Client: The target is beta-1,4-galactosyltransferase from Halobacteria.

Target sequence: MIFGTVGTHDQSFNRLLAGLDELADDYDEIVAQVGHSTYRPEHIQWFDFVSESKINEYYQNASVVVGHAGAGTILTALSYRKPLVLMPRRKQYDEHLDNHQLELTEALRDRDDVFVVANVDDLKGAIDKALAHTPTTSESAGELATYLSANIDQMVD

Starting minibinder: MKLKSAVALIIIEQALKNLNEKEKSQFGSLVLYYVDEGDADSDEEFYELLNEKLSIIANSSNVSEEMEETASEIKEQIKELKEQLQ

In silico complex, binder last:
């Protein structure tokens, strides 16, 4: 199962949802959390909101998580050791009030269990790479601290 | 990089390093809401709100010792980060 999620953010992320919906015939099962988004998938299974325990079941049962780059989504997917395809929400598309999700994806890009896409055209390729991913014994805890130290001057701007 | 992005990365790193799966879910629900959905008007307001929530966790009897220690460590790292930006 591929679990797609746009989280519970109040702005729509219809680009990701429409992209997943177009892939319905390429995979055995896609289930998407649409949250507050206005797009309603025509070909994949979807839901808007469920309990926290039910959400965790979707993460646990996923072979790949495909999501927006919300901090909560990232933590949950990596906690269950799931390959994670991330498409960041963009301010220019009215998907978020700022571009902080781009900053999160840039910091995580070098992980072997994270696959960042900017455009829906790259979504299938990223999902296929994530499905083929063999987990390594990666302990990435120190890598984020190193990343932050190397980029401290950019944080003052 | 915005303060909230740097803070999100600190939280993710420390939770992944120190907490089990149930603790990570519980910790995320308590703290990452303010990163993902928060509407603080300034970096200073964001820091104050987040520091308050982390202090509640660090002193709570309703969470695991690992969660208390992780919240305390995150508070210190964010304080150090904020001092470097000043």
């Amino acid at each position: 199962m591929i679990f797609g999620t746009v989280g519970t953010h109040d702005q729509s992320f219809n680009r990701l949802l429409a992209g997943l919906d177009e892939l319905a015939d390429d995979y055995d099962e896609i289930v998407a959390q649409v949250g507050h988004s206005t797009y309603r998938p025509e070909h994949i299974q979807w839901f808007d909101f469920v309990s926290e325990s039910k959400i965790n079941e979707y993460y646990q049962n996923a072979s790949v998580v495909v999501g927006h780059a919300g901090a909560g989504t990232i933590l949950t997917a990596l906690s269950y050791r799931k390959p994670l395809v991330l498409m960041p929400r963009r301010k220019q598309y009215d998907e978020h009030l700022d571009n902080h999700q781009l900053e999160l994806t840039e910091a995580l890009r070098d992980r072997d269990d994270v696959f960042v896409v900017a455009n829906v055209d790259d979504l299938k390729g990223a999902i296929d790479k994530a499905l083929a991913h063999t987990p390594t014994t990666s302990e990435s805890a120190g890598e984020l601290a190193t990343y932050l130290s190397a980029n401290i001057d950019q944080m003052v701007d | 990089m915005k303060l909230k992005s740097a803070v999100a990365l600190i939280i993710i790193e420390q939770a992944l390093k120190n907490l089990n799966e149930k603790e990570k879910s519980q910790f995320g629900s308590l703290v990452l809401y303010y990163v993902d959905e928060g509407d603080a008007d300034s970096d200073e307001e964001f820091y104050e709100l987040l520091n308050e929530k982390l202090s509640i966790i660090a002193n709570s009897s309703n969470v695991s010792e690992e969660m208390e220690e992780t919240a305390s460590e995150i508070k210190e790292q964010i304080k150090e980060l904020k001092e470097q930006l000043q």

Consultant: All structures and outcomes here are computed predictions of the interface, not measurements.

Client: What do K17V and L81S together do to the predicted strength of the complex?

Consultant: They weaken it. The binder's Leu81, in helix 4, rests against the target's Ile152 and Met155, whereas serine only grazes Ile152. Lys17, in helix 1, has no consistent contact, and valine there just brushes the target's Glu139 and Ala141. Lost hydrophobic packing at 81 is a plausible cause, but this pair cannot separate the two substitutions.

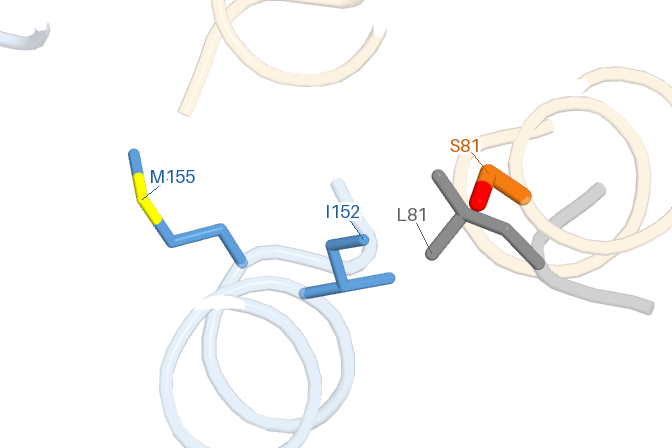
L81S beside the target's Ile152 and Met155, with the old side chain gray, the new one orange and target residues blue. Throughout, dashed lines are the polar contacts of just the one model drawn; the text follows the consensus of the predictions, so the two can differ.

Client: Is the variant with I12V and L32A expected to bind the target worse?

Consultant: Yes, worse. The binder's Ile12, in helix 1, touches the target's Ala71 and Ile74, and valine keeps only Ala71. Leu32, in helix 2, covers the target's Ala71, Gly72 and Leu75, while alanine scarcely reaches Gly72. Both substitutions trim side chains over one nonpolar patch, probably leaving it underfilled despite new hydrogen bonds elsewhere.

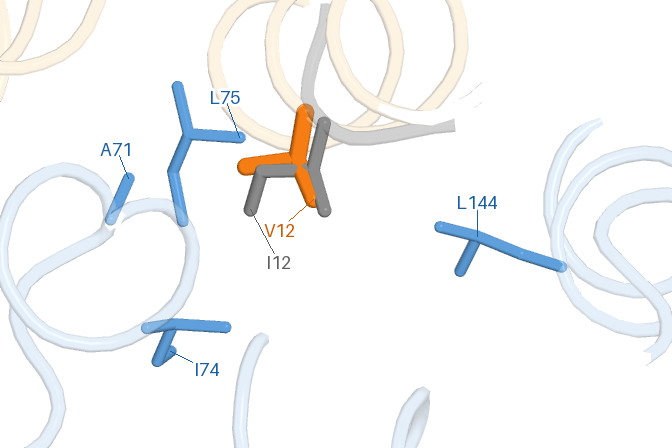
I12V with the target's Ala71, Ile74, Leu75 and Leu144.

Client: Would K2S hurt the binder's modelled grip on the target?

Consultant: No, predicted binding holds steady. In the binder's opening loop, Lys2 lies against the target's Asp98 and hydrogen-bonds to Glu103 through its backbone. Serine keeps that bond and adds its own to Glu103, but gives up Asp98. It looks like an even trade, and the starting sequence remains the best design so far.

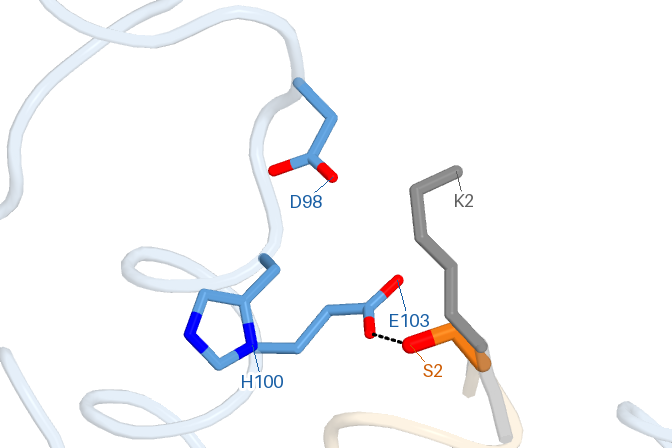
K2S near the target's Asp98, His100 and Glu103.

Client: Weaker or stronger in the predictions: the binder with L16K?

Consultant: Much weaker. The binder's Leu16, in helix 1, nestles against the target's Leu75 and Leu78. With lysine, the binder has no reliable placement, so new contacts are unknown. Pressing a charged group against leucines is likely to be costly.

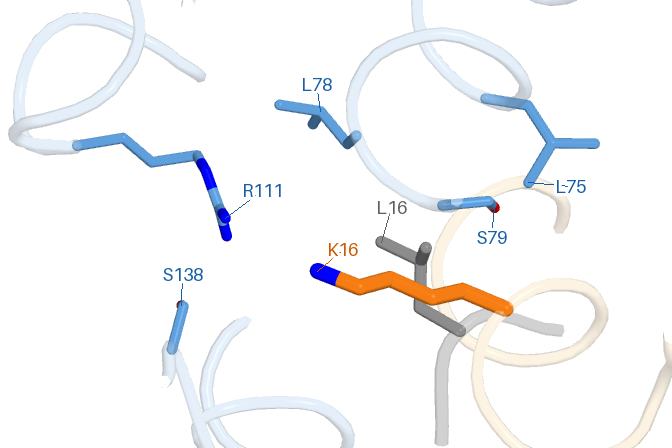
L16K with the target's Leu75, Leu78 and Ser79.

Client: Say we engineered I12Y into the binder. Gain, loss, or no real change in predicted binding?

Consultant: A large loss, and the arrangement of the complex becomes uncertain. The binder's Ile12 fits against the target's Ala71 and Ile74, where a tyrosine ring may be too bulky. Taken with the earlier valine variant, this suggests a site that suits a medium-sized aliphatic side chain.

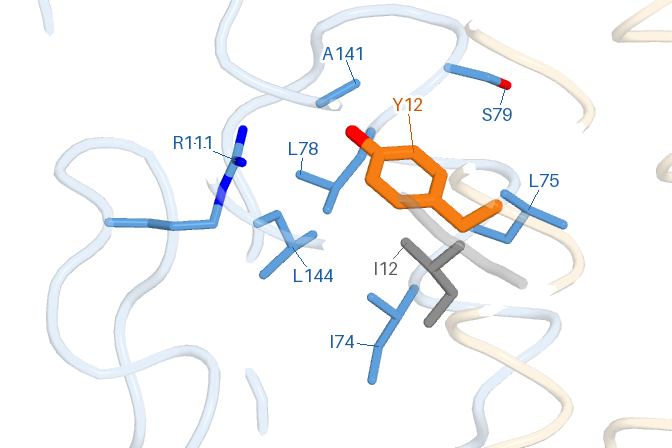
I12Y among the target's Ile74, Leu75, Leu78 and Leu144.

Client: What does E37N do to the computed strength of the complex?

Consultant: Nothing notable. Glu37, in the binder loop after helix 2, touches and hydrogen-bonds to the target's His9. Asparagine only skims Thr8 and His9. That hydrogen bond seems dispensable here, perhaps because water can stand in for it.

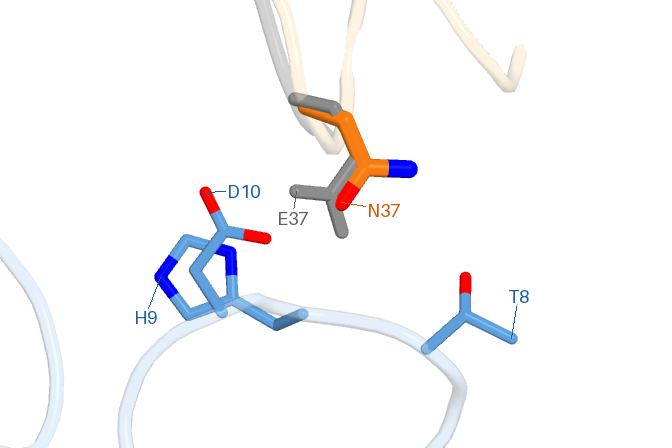
E37N beside the target's Thr8, His9 and Asp10.

Client: Is the L81A variant predicted to bind the target worse?

Consultant: Yes, far worse, with no dependable binding position. This isolates the binder's Leu81, and suggests that its reach to the target's Ile152 and Met155 matters, though it may also support the binder's fold. The contacts don't explain why alanine fares worse than the earlier pair containing serine.

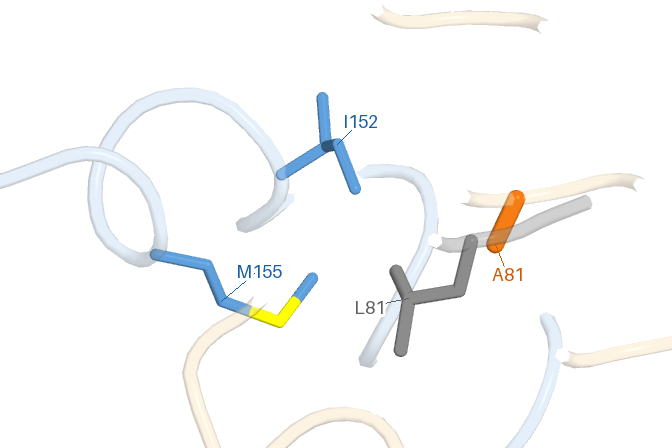
L81A with the target's Ile152 and Met155, the variant laid onto the earlier design's pose.

Client: Would S5M hurt the binder's predicted hold on the target?

Consultant: Yes, the predicted hold weakens greatly. The binder's Ser5, early in helix 1, sits against the target's Glu103 and hydrogen-bonds to it. Methionine cannot replace that hydroxyl and needs more room. Either could matter, but the variant's placement is too uncertain to tell.

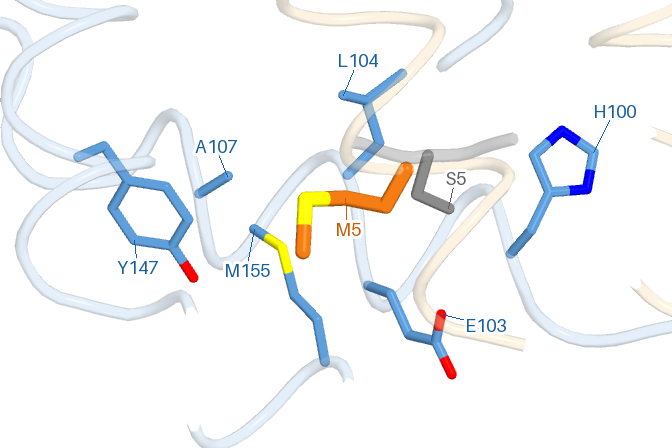
S5M near the target's His100, Glu103 and Leu104.

Client: Weaker or stronger, as modelled: the binder with A15S and K24Q?

Consultant: Much weaker, and no trustworthy complex emerges. The binder's Ala15, in helix 1, meets the target's Leu75, and Lys24, in helix 2, lies along the target's Ser79. Serine would bring a hydroxyl to a greasy contact, and glutamine removes a positive charge. Either or both could be responsible.

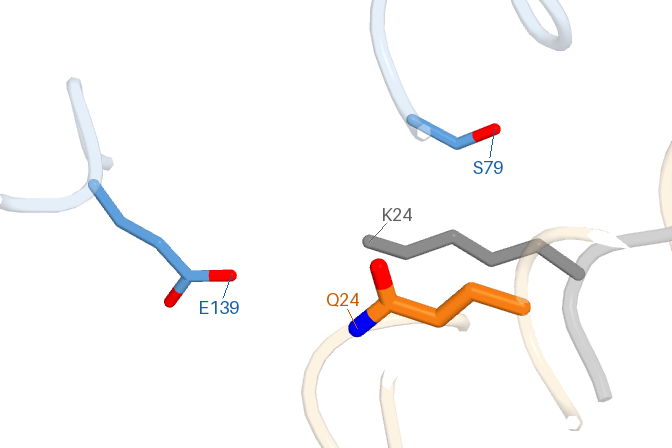
K24Q with the target's Ser79 and Glu139.

Client: Say we engineered in D36H and L81Q. Gain, loss, or no real change in expected binding?

Consultant: A large loss, leaving the binder's position unresolved. Its Asp36, in helix 2, tucks against the target's Gly70 and Ala71 and hydrogen-bonds to the backbone of Ala71 and Gly72. A carboxylate suits the exposed backbone amides at the start of a helix, and histidine probably cannot mimic it. However, glutamine also puts a polar group at the already sensitive position 81, so the blame is unassigned.

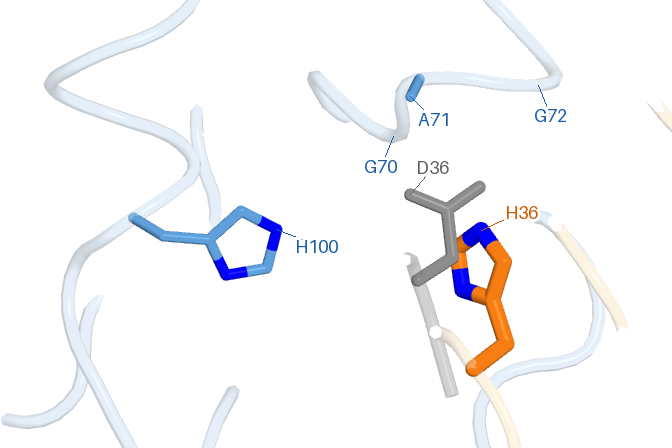
D36H with the target's Gly70, Ala71 and Gly72, the variant laid onto the earlier design's pose.

Client: What do S5R and D36K do to the modelled strength of the complex?

Consultant: They weaken it sharply, and no binding arrangement is convincing. Arginine might seem a good partner for the target's Glu103, but like methionine it is much larger than the binder's Ser5. Lysine at 36 reverses the charge facing the target's Ala71 and Gly72 backbone. Both are plausible causes, and neither is isolated.

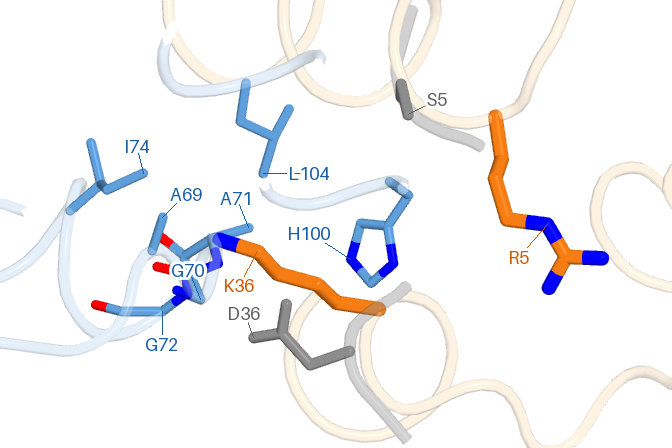
D36K and S5R near the target's Gly70, Ala71, Gly72 and His100, the variant laid onto the earlier design's pose.

Client: Is the L85G variant expected to bind the target worse?

Consultant: No, about equally. The binder's Leu85, at the end of helix 4, contacts the target's Met155 and Val156, while glycine hardly meets Val156. The binder's Leu3 now picks up Met155, which may compensate. Leu85 thus seems less important than Leu81. No substitution has been kept so far.

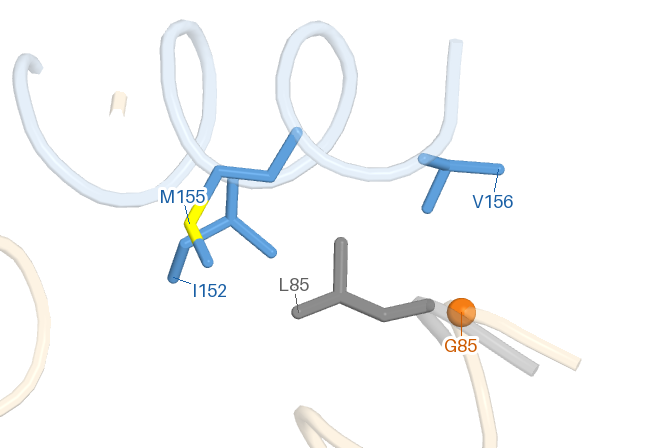
L85G with the target's Ile152, Met155 and Val156.

Client: Would E21L hurt the binder's computed grip on the target?

Consultant: No, it is predicted to improve it. The binder's Glu21, in helix 2, leans on the target's Tyr80. Leucine keeps that contact and adds Ser79. A nonpolar side chain probably suits the aromatic ring better, with no charge to strip of water. E21L is carried forward in the best design so far.

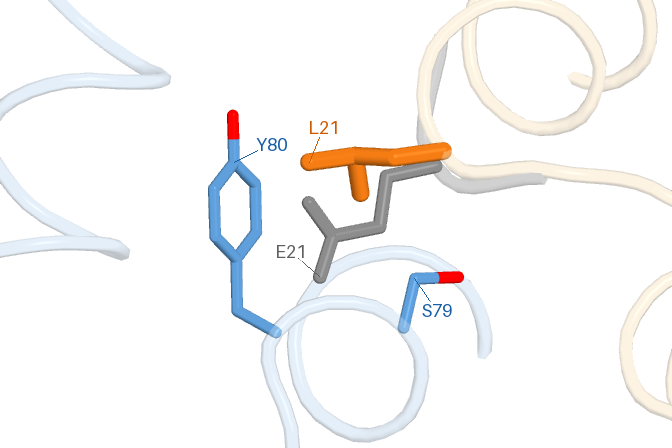
E21L beside the target's Ser79 and Tyr80.

Client: Weaker or stronger in the predictions: that binder with K2S and A8K added?

Consultant: Stronger. The binder's Ala8, in helix 1, touches only the target's Leu104. Lysine keeps this, extends to Ala71 and His100, and hydrogen-bonds to His100, so both its hydrocarbon stem and its polar tip find partners. Ser2 again trades the target's Asp98 for an extra bond to Glu103.

The binder's N-terminus also rearranges: Met1 forms a backbone hydrogen bond with the target's Val156, and Leu3 settles against Met155. Since K2S alone changed little earlier, A8K is the likelier driver, although the two may cooperate. Both join E21L in the best design so far.

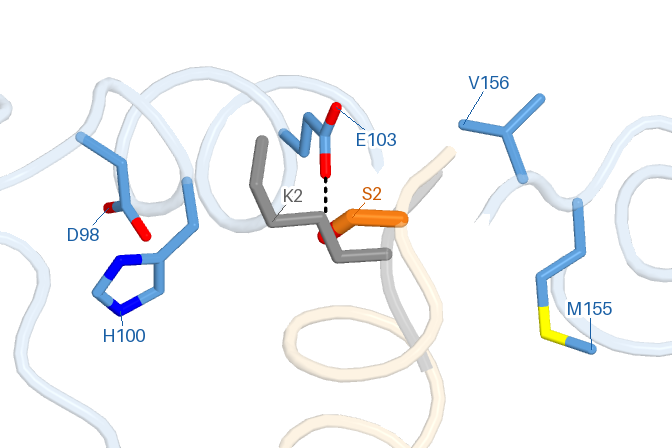
K2S with the target's Asp98, His100 and Glu103.

Client: Say we engineered L3K and E37A into that design. Gain, loss, or no real change in predicted binding?

Consultant: A large loss, and the binder shifts on the target. In the best design so far, Leu3, in helix 1, contacts the target's Met155 and bonds backbone to backbone with Val156. The binder's Glu37 hydrogen-bonds to the target's Thr8 and His9. Neither replacement keeps a lasting contact, and the binder's Met1 loses its bond to Val156. The earlier tolerance of E37N points tentatively to position 3.

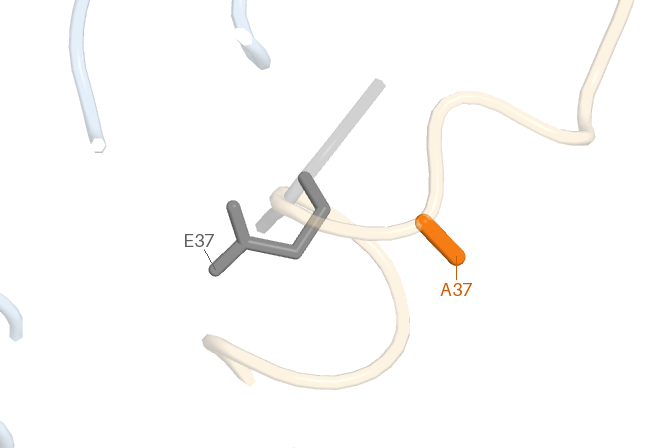
E37A, with the old binder laid onto the new pose.

Client: What does L3N do to the predicted strength of the complex?

Consultant: It weakens it greatly. Asparagine holds neither of Leu3's contacts with the target's Met155 and Val156. The binder's Met1 also lets go of Asn151 and Val156, and its Ile10 leaves Leu148. Leucine's hydrophobic contact probably holds the N-terminus where its backbone can pair with the target, something neither asparagine nor lysine appears to manage.

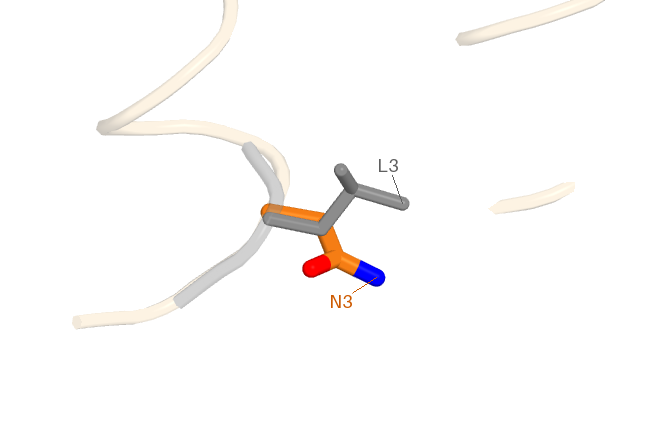
L3N, with the old binder laid onto the new pose.

Client: Which design is best overall?

Consultant: The one carrying K2S, A8K and E21L. It is predicted to bind far better than the start, and its interface is modelled with confidence.

Final sequence: MSLKSAVKLIIIEQALKNLNLKEKSQFGSLVLYYVDEGDADSDEEFYELLNEKLSIIANSSNVSEEMEETASEIKEQIKELKEQLQ

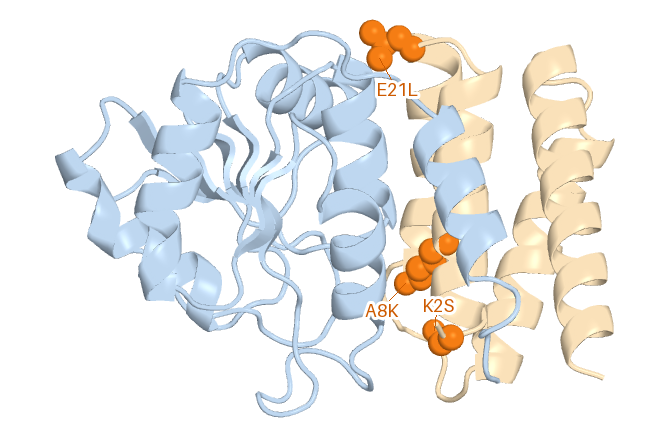
The whole final complex, with the target pale blue, the binder pale orange and side chains that differ from the start as orange spheres.

Client: What does this target want from a binder?

Consultant: The predictions favor well-fitted aliphatic side chains on two nonpolar patches. The binder's Ile12 and Leu16, with Ala15 and Leu32 alongside, cover the target's surface from Ala71 to Leu78. The binder's Leu3 and Leu81 meet the region around the target's Met155. At the edge, leucine is preferred to glutamate at binder position 21, against the target's Tyr80.

Among polar contacts, they favor a small serine at binder position 5 facing the target's Glu103 and, in company with Ser2, a lysine at 8 reaching the target's His100. Asp36 looks worth keeping against the target's Ala71 and Gly72 backbone, though it was only changed in pairs, as were positions 15, 24 and 32.

Binder positions 2, 37 and 85 each tolerated a substitution in the starting design. The predictions disfavor bulk at 5 and 12, charge at 16, polar or charged residues at 3, and small or polar residues at 81.